User: My target is UPF0235 protein Helmi_20270, from bacteria, possibly a single domain of it.

Target sequence: MGWIQEQPGGSIRFRIRVQPRASKNEVCGLLDDALKVRLTAPPVDGEANAACLQFIAKTLGLSRSQVRLVAGETSRLKTLEVEGVSAEDLRKRFDI

Starting minibinder: SYADMSFSELLNAVIETFDQIEAALKAKGDKALQAESIQIMNDLEDELDDESLSKEERFQALLKYMAKLLELGKKV

Backbone model:
Amino acid sequence: MGWIQEQPGGSIRFRIRVQPRASKNEVCGLLDDALKVRLTAPPVDGEANAACLQFIAKTLGLSRSQVRLVAGETSRLKTLEVEGVSAEDLRKRFDI
Amino acid sequence: SYADMSFSELLNAVIETFDQIEAALKAKGDKALQAESIQIMNDLEDELDDESLSKEERFQALLKYMAKLLELGKKV
């Protein structure tokens, strides 16, 4: 199963674990089959989620429309879906 | 059963179950149970932050908090 799941149609789902109120946005590697991500935003619903999705899109070199929140809107544990990137490129972009 | 899942599968199930419960509680306007569901997830997340836990202890934490979510879900 692993930390990512390729979907029918070629999109990829993966889990992230958000550490809020950090000094900078950064990807911290894998922990517990999830990508640990530090964000400067506080752990609130809409604004924190928007900042999270924007950061992920930027890190992967994708437009914001290629990244969506699937689950975990009010949780630090979230499932994201990305399209337009291969699993190999995704691992490379996240340096894992 | 949940005990037969991989860690990754169980983690997904926890996140999805919480989302479903949270959506239902929002629809009911039950703020006390909403706060309880959020506290369950915060407690799980805090427990998983303890890097001294073994892989088995982390899996048991997922089982424990899934059980709490499912019990709360019976009140929805």

How does this design sit on the target?

Reply: Its first helix lays L11 and I15 against target R15 and L77, and reaches the target's G72 to R76 loop through F18 and D19. On the second helix, E45 and D46 pair with target R76, and D49 with target R17. The third helix brings R58 to target D32. All structures and binding effects here are computed rather than measured.

User: What does D49->Y do to that salt bridge with target R17?

Reply: The candidate is predicted to bind worse than the start, which remains the working design. It has no reliable placement on the target, but losing the charge that complements R17 is a plausible cause.

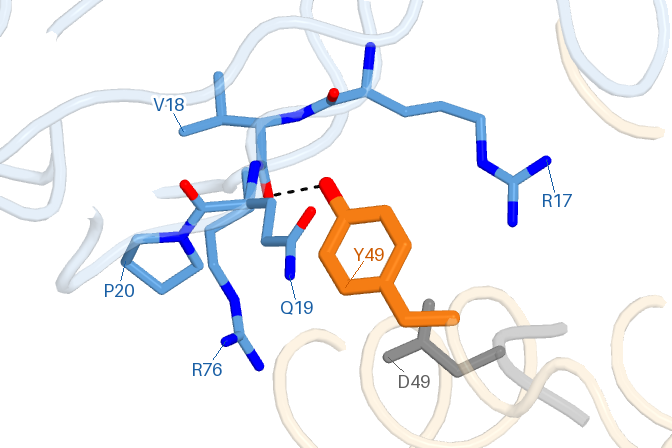
D49->Y near target R17, Q19 and R76, with the old side chain gray, the new one orange and target residues blue. Each close-up shows one of several predicted models, with close polar atoms joined by dashes; the text counts only contacts that most of the models share.

User: Binder I15 rests against target R15, A71 and L77. What about I15->E?

Reply: Computed binding goes down, and the binder's position becomes uncertain. Although an arginine is nearby, A71 and L77 are nonpolar, and burying a carboxylate against them is probably costly.

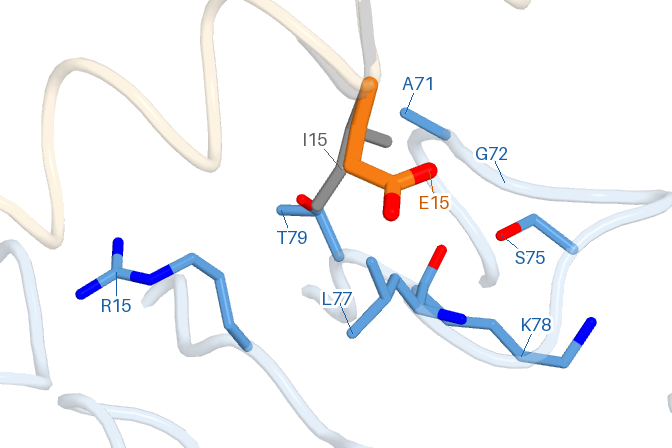
I15->E, laid onto the earlier design's pose, among target R15, A71 and L77.

User: Binder D19 touches target A71 and hydrogen-bonds to the backbone of G72. How does D19->F fare?

Reply: The modelled interface deteriorates, leaving no trustworthy pose. Phenylalanine cannot make that hydrogen bond, and its ring may fit poorly where the target's strand turns into a loop.

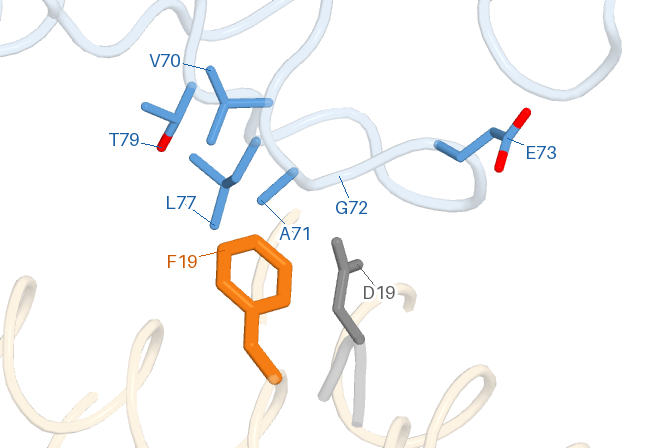
D19->F beside target A71, G72 and E73.

User: And S8->E? That first-helix serine hydrogen-bonds to target R15 and touches target D33.

Reply: This candidate is predicted to bind worse. Its contacts cannot be assigned with confidence. Glutamate could in principle pair with R15, but its extra length and repulsion from D33 may outweigh that.

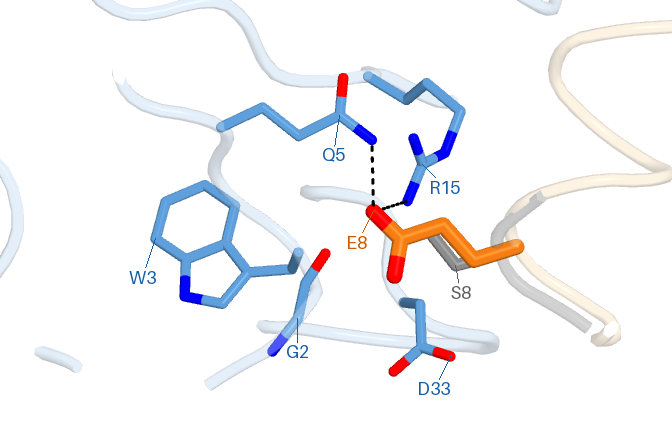
S8->E near target R15 and D33.

User: Binder L11 lies against target R15 and L77. What happens with L11->S?

Reply: Computed binding is about level, so the working design keeps leucine. Serine still touches R15 but no longer reaches L77, which suggests that leucine's nonpolar contact brings little net benefit here.

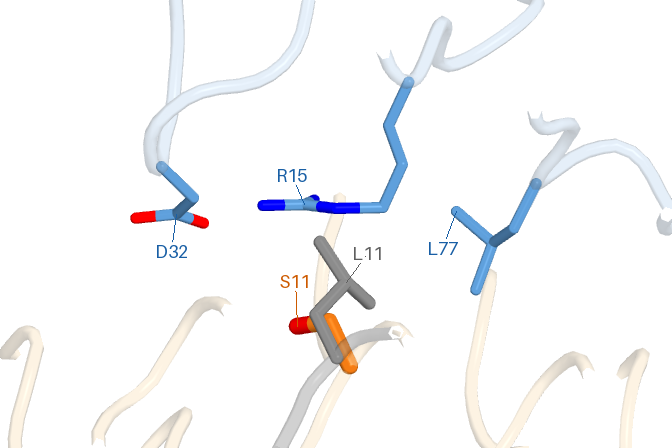
L11->S beside target R15 and L77.

User: What about L11->W, against those same residues?

Reply: Here the modelled interface deteriorates, and no dependable arrangement emerges. The bulky indole may be too large for the space between target R15 and L77.

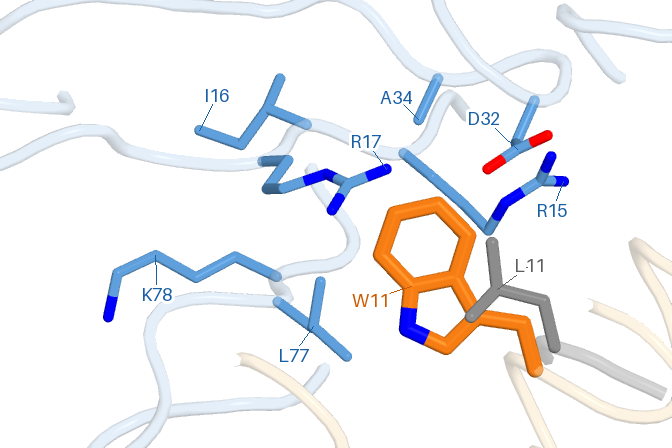
L11->W among target R15, R17 and L77.

User: And L11->E, putting a charge in that spot?

Reply: It is predicted to bind far better and becomes the working design. E11 stays against target R15 and forms salt bridges with both R15 and R17. These arginines are neighbours on one face of a strand, so a single carboxylate serving both likely explains the gain.

The surroundings shift too. Binder N12 moves its hydrogen bond from target R15 to T79, binder I15 trades target R15 for K78, and binder L44 meets target L77. Binder D49 gives up its bridge to R17.

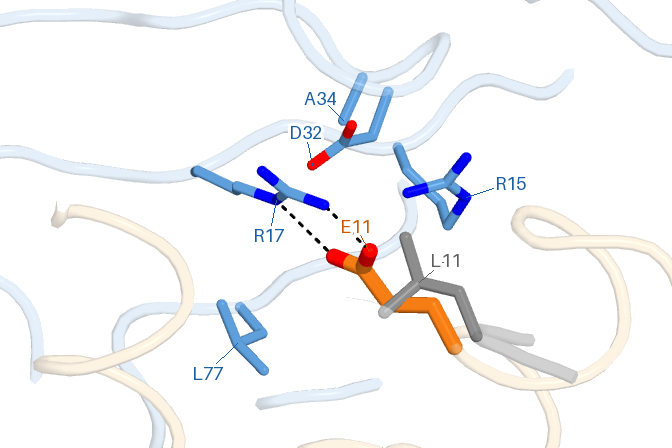
L11->E with target R15, R17 and L77.

User: Binder N12 now touches target R15 and hydrogen-bonds to T79. What does N12->Q do?

Reply: Computed binding goes up, and Q12 joins E11 in the working design. Glutamine keeps the hydrogen bond and rests against T79 instead of R15, while binder I15 loses touch with target K78. The extra methylene may let the amide reach the threonine more comfortably.

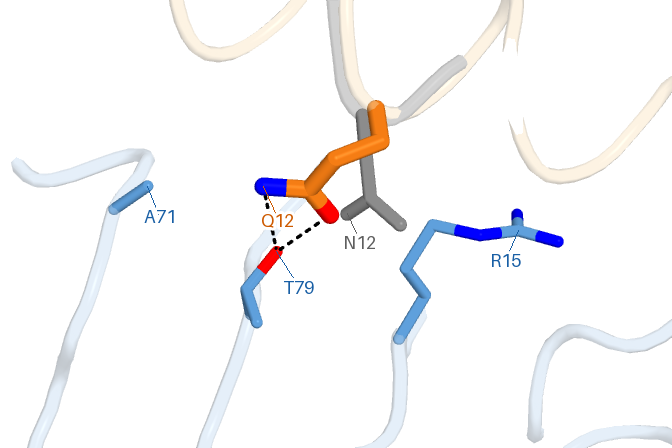
N12->Q near target R15, A71 and T79.

User: On the first helix, F7 leans on target D32. How about F7->R?

Reply: The modelled interface deteriorates sharply. Arginine keeps that contact and forms salt bridges with target D32 and D33. Binder R58 also settles against D32, while a hydrogen bond from binder D49 to target Q19 disappears. These contacts do not explain so large a drop, and F7 stays.

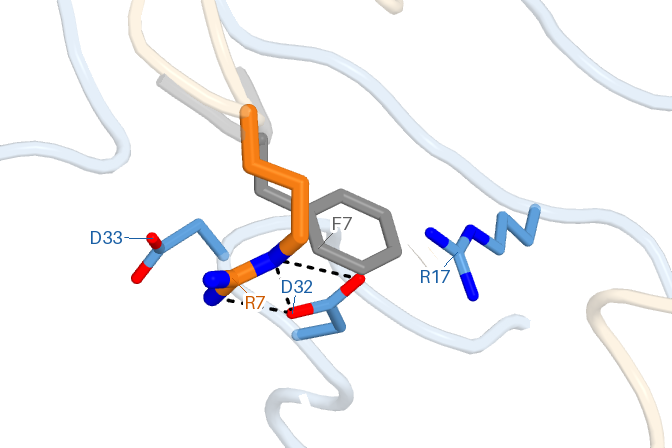
F7->R beside target R17, D32 and D33.

User: Binder E45 hydrogen-bonds to target S75 and the R76 backbone, forms a salt bridge with R76, and lies against R76 and L77. What follows from E45->A?

Reply: Computed binding goes up by a large margin, and the working design takes on A45. Alanine still touches R76 and L77 but gives up all those polar bonds, and binder D49 loses its hydrogen bond to target Q19. Possibly glutamate's bonds do not repay the cost of stripping away its water and confining it. Alanine also favors a helix and may allow a closer fit.

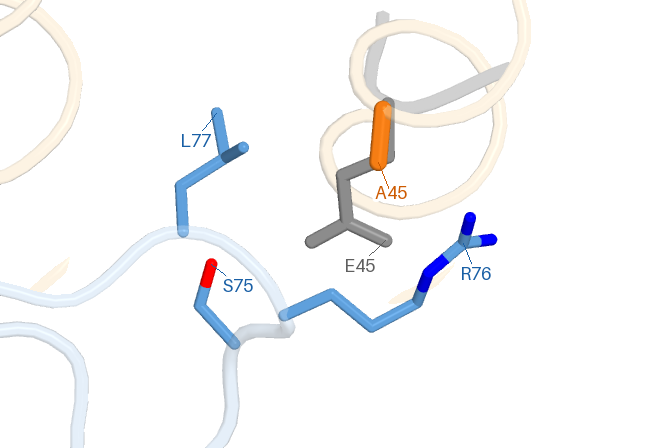
E45->A against target S75, R76 and L77.

User: Binder E11 bridges target R15 and R17. What if E11->R reverses its charge?

Reply: That candidate is predicted to bind far worse and cannot be placed reliably. A positive side chain between two target arginines would presumably turn attraction into repulsion.

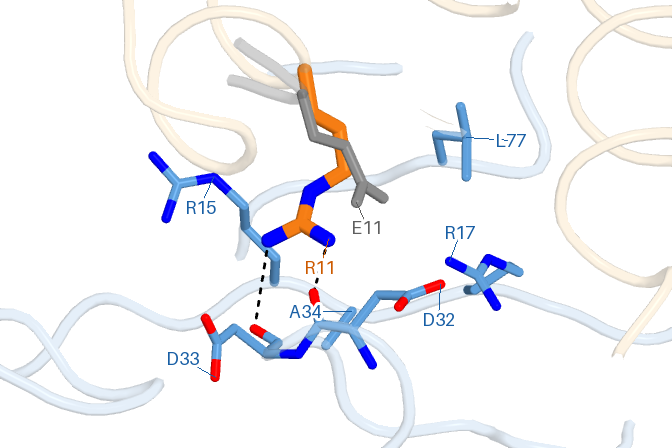
E11->R among target R15, R17 and D32.

User: Binder F18 covers T74 and S75 in the target's loop. Does F18->N matter?

Reply: Predicted binding hardly moves, and the working design retains F18. Asparagine only grazes T74, so the ring's contact with this polar loop seems to contribute little.

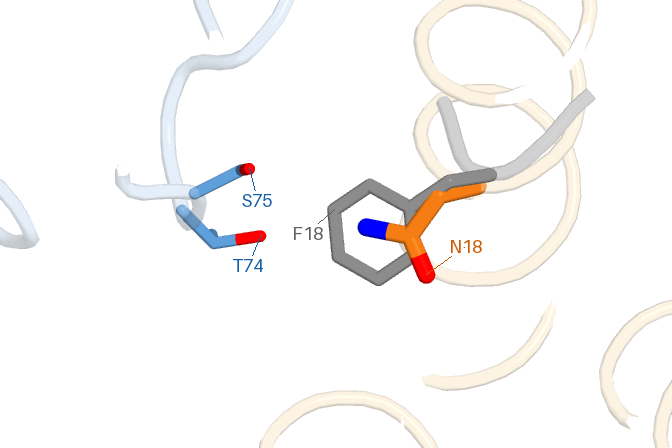
F18->N beside target T74 and S75.

User: What about D19->L, where the aspartate meets target A71 and the G72 backbone?

Reply: Computed binding goes down steeply. Leucine touches A71 but cannot hydrogen-bond to G72. Binder Q12 also loses its bond to target T79, and binder I15 its contact with A71, while binder E22 and I38 pick up target T74. Losing the backbone anchor may let the helix slip into a less favorable position.

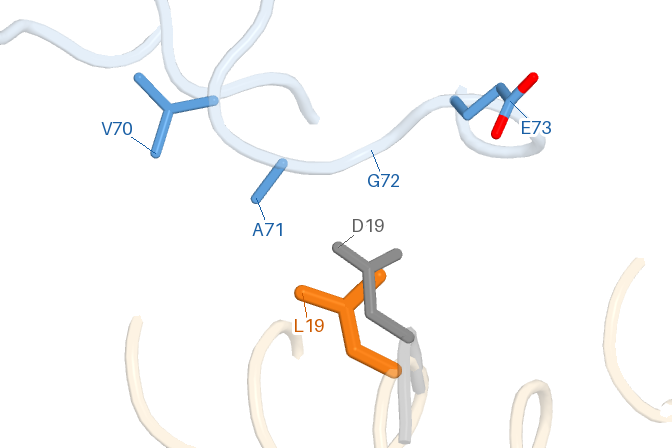
D19->L near target V70, A71 and G72.

User: And D19->E, keeping an acid at that site?

Reply: It is predicted to bind worse, although glutamate preserves both the A71 contact and the bond to target G72. The contacts alone do not account for this. Perhaps the shorter aspartate holds that geometry with less strain.

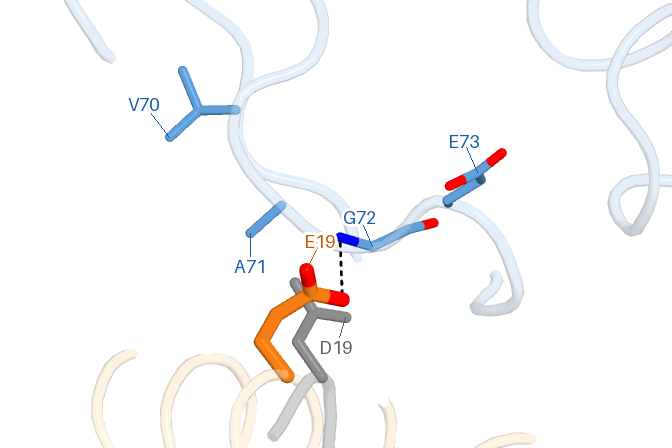
D19->E near target A71, G72 and E73.

User: How does F7->L compare with the ring that sits on target D32?

Reply: The modelled interface is about as good as before, and the edit is not carried forward. Leucine also touches D32, and binder Q12 gains contact with target R15. An aromatic ring appears unnecessary here.

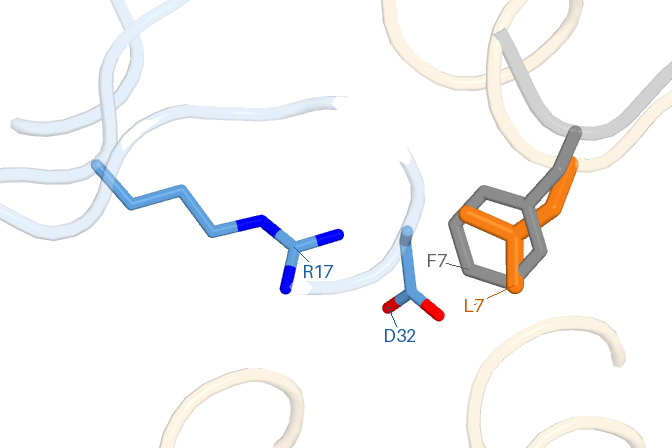
F7->L beside target R17 and D32.

User: E11->D shortens the acid that pairs with target R15 and R17. What is the result?

Reply: Computed binding goes down a long way. Aspartate still touches R15 and makes both salt bridges, and the only contact lost is between binder R58 and target L31. That hardly explains the size of the drop, though the shorter side chain may reach the arginines only with poorer geometry.

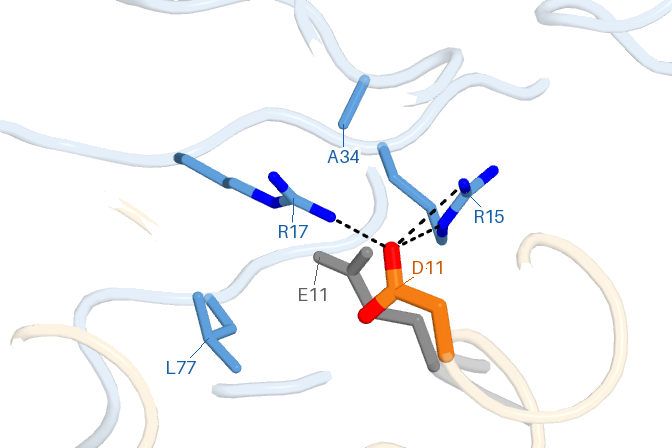
E11->D with target R15, R17 and L77.

User: Binder R58 touches target L31 and pairs with D32, but sits near the positive charge of target R17. What does R58->K do?

Reply: The modelled interface deteriorates. Lysine keeps the D32 bridge and avoids R17, and binder D49 gains a bridge to target K36, but the L31 contact goes. Arginine's broad, flat end may suit the L31 and D32 patch well enough to offset the nearby like charge.

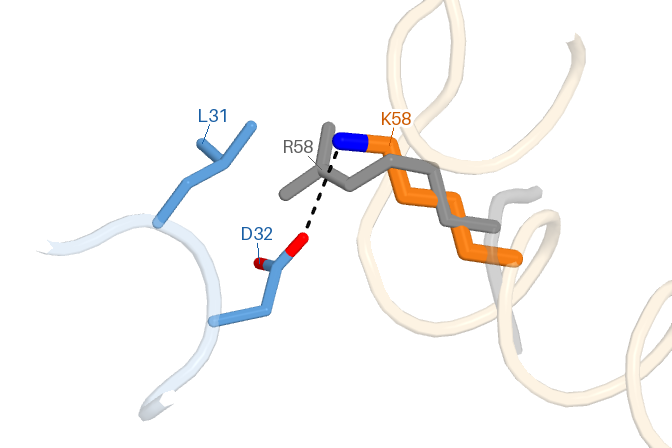
R58->K beside target L31 and D32.

User: And E11->T, in place of the glutamate spanning target R15 and R17?

Reply: This candidate is predicted to bind worse. Threonine touches R15 but bridges neither arginine. Binder Q12 gains a hydrogen bond to R15, binder D49 pairs with target R17 and R76, and binder R58 moves away from target R17 and L31. The new bonds apparently cannot replace a well-placed glutamate.

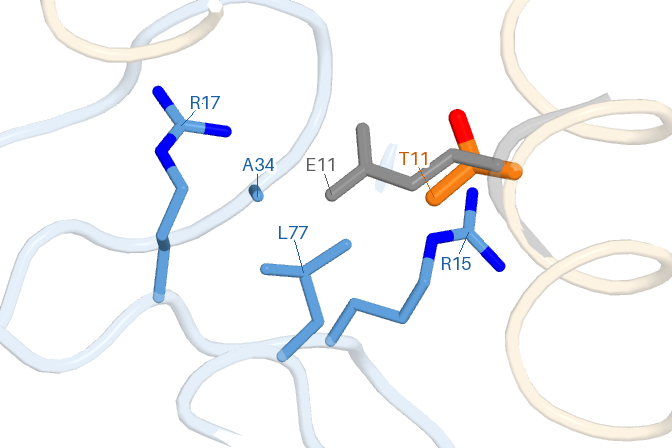
E11->T with target R15, R17 and L77.

User: Which design ranks highest overall?

Reply: The one carrying L11->E + N12->Q + E45->A. It is predicted to bind far better than the start, with a confidently modelled interface.

Its sequence: SYADMSFSELEQAVIETFDQIEAALKAKGDKALQAESIQIMNDLADELDDESLSKEERFQALLKYMAKLLELGKKV

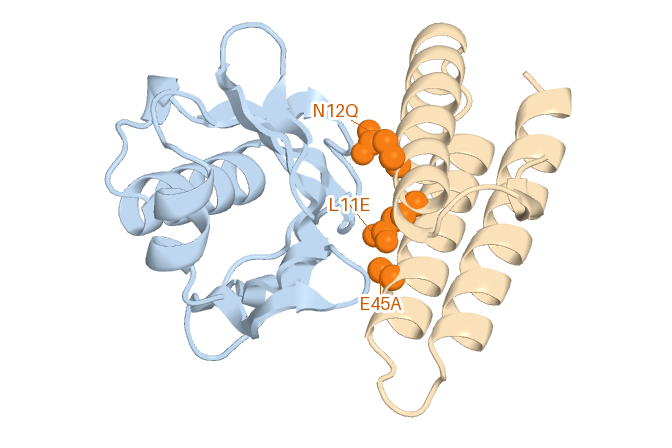
The whole final complex, with the target pale blue, the binder pale orange and the side chains that differ from the start as orange spheres.

User: What does this target want from a binder?

Reply: The predictions favor glutamate at binder position 11, reaching target R15 and R17, glutamine at 12 for target T79, and a small alanine at 45 against target R76 and L77. They also favor keeping nonpolar I15 over target A71 and L77, short, acidic D19 at the target's G72 backbone, small, polar S8 by target R15, and R58 at target L31 and D32. Binder positions 7 and 18 are more forgiving, accepting leucine and asparagine respectively.

They disfavor a bulky or positive residue at 11, glutamate at 8 or 15, a hydrophobic residue at 19, arginine at 7 and, at least in the starting design, tyrosine at 49. Side-chain length and shape seem to matter alongside charge, since swaps that preserve the charge at 11, 19 and 58 all lower computed binding.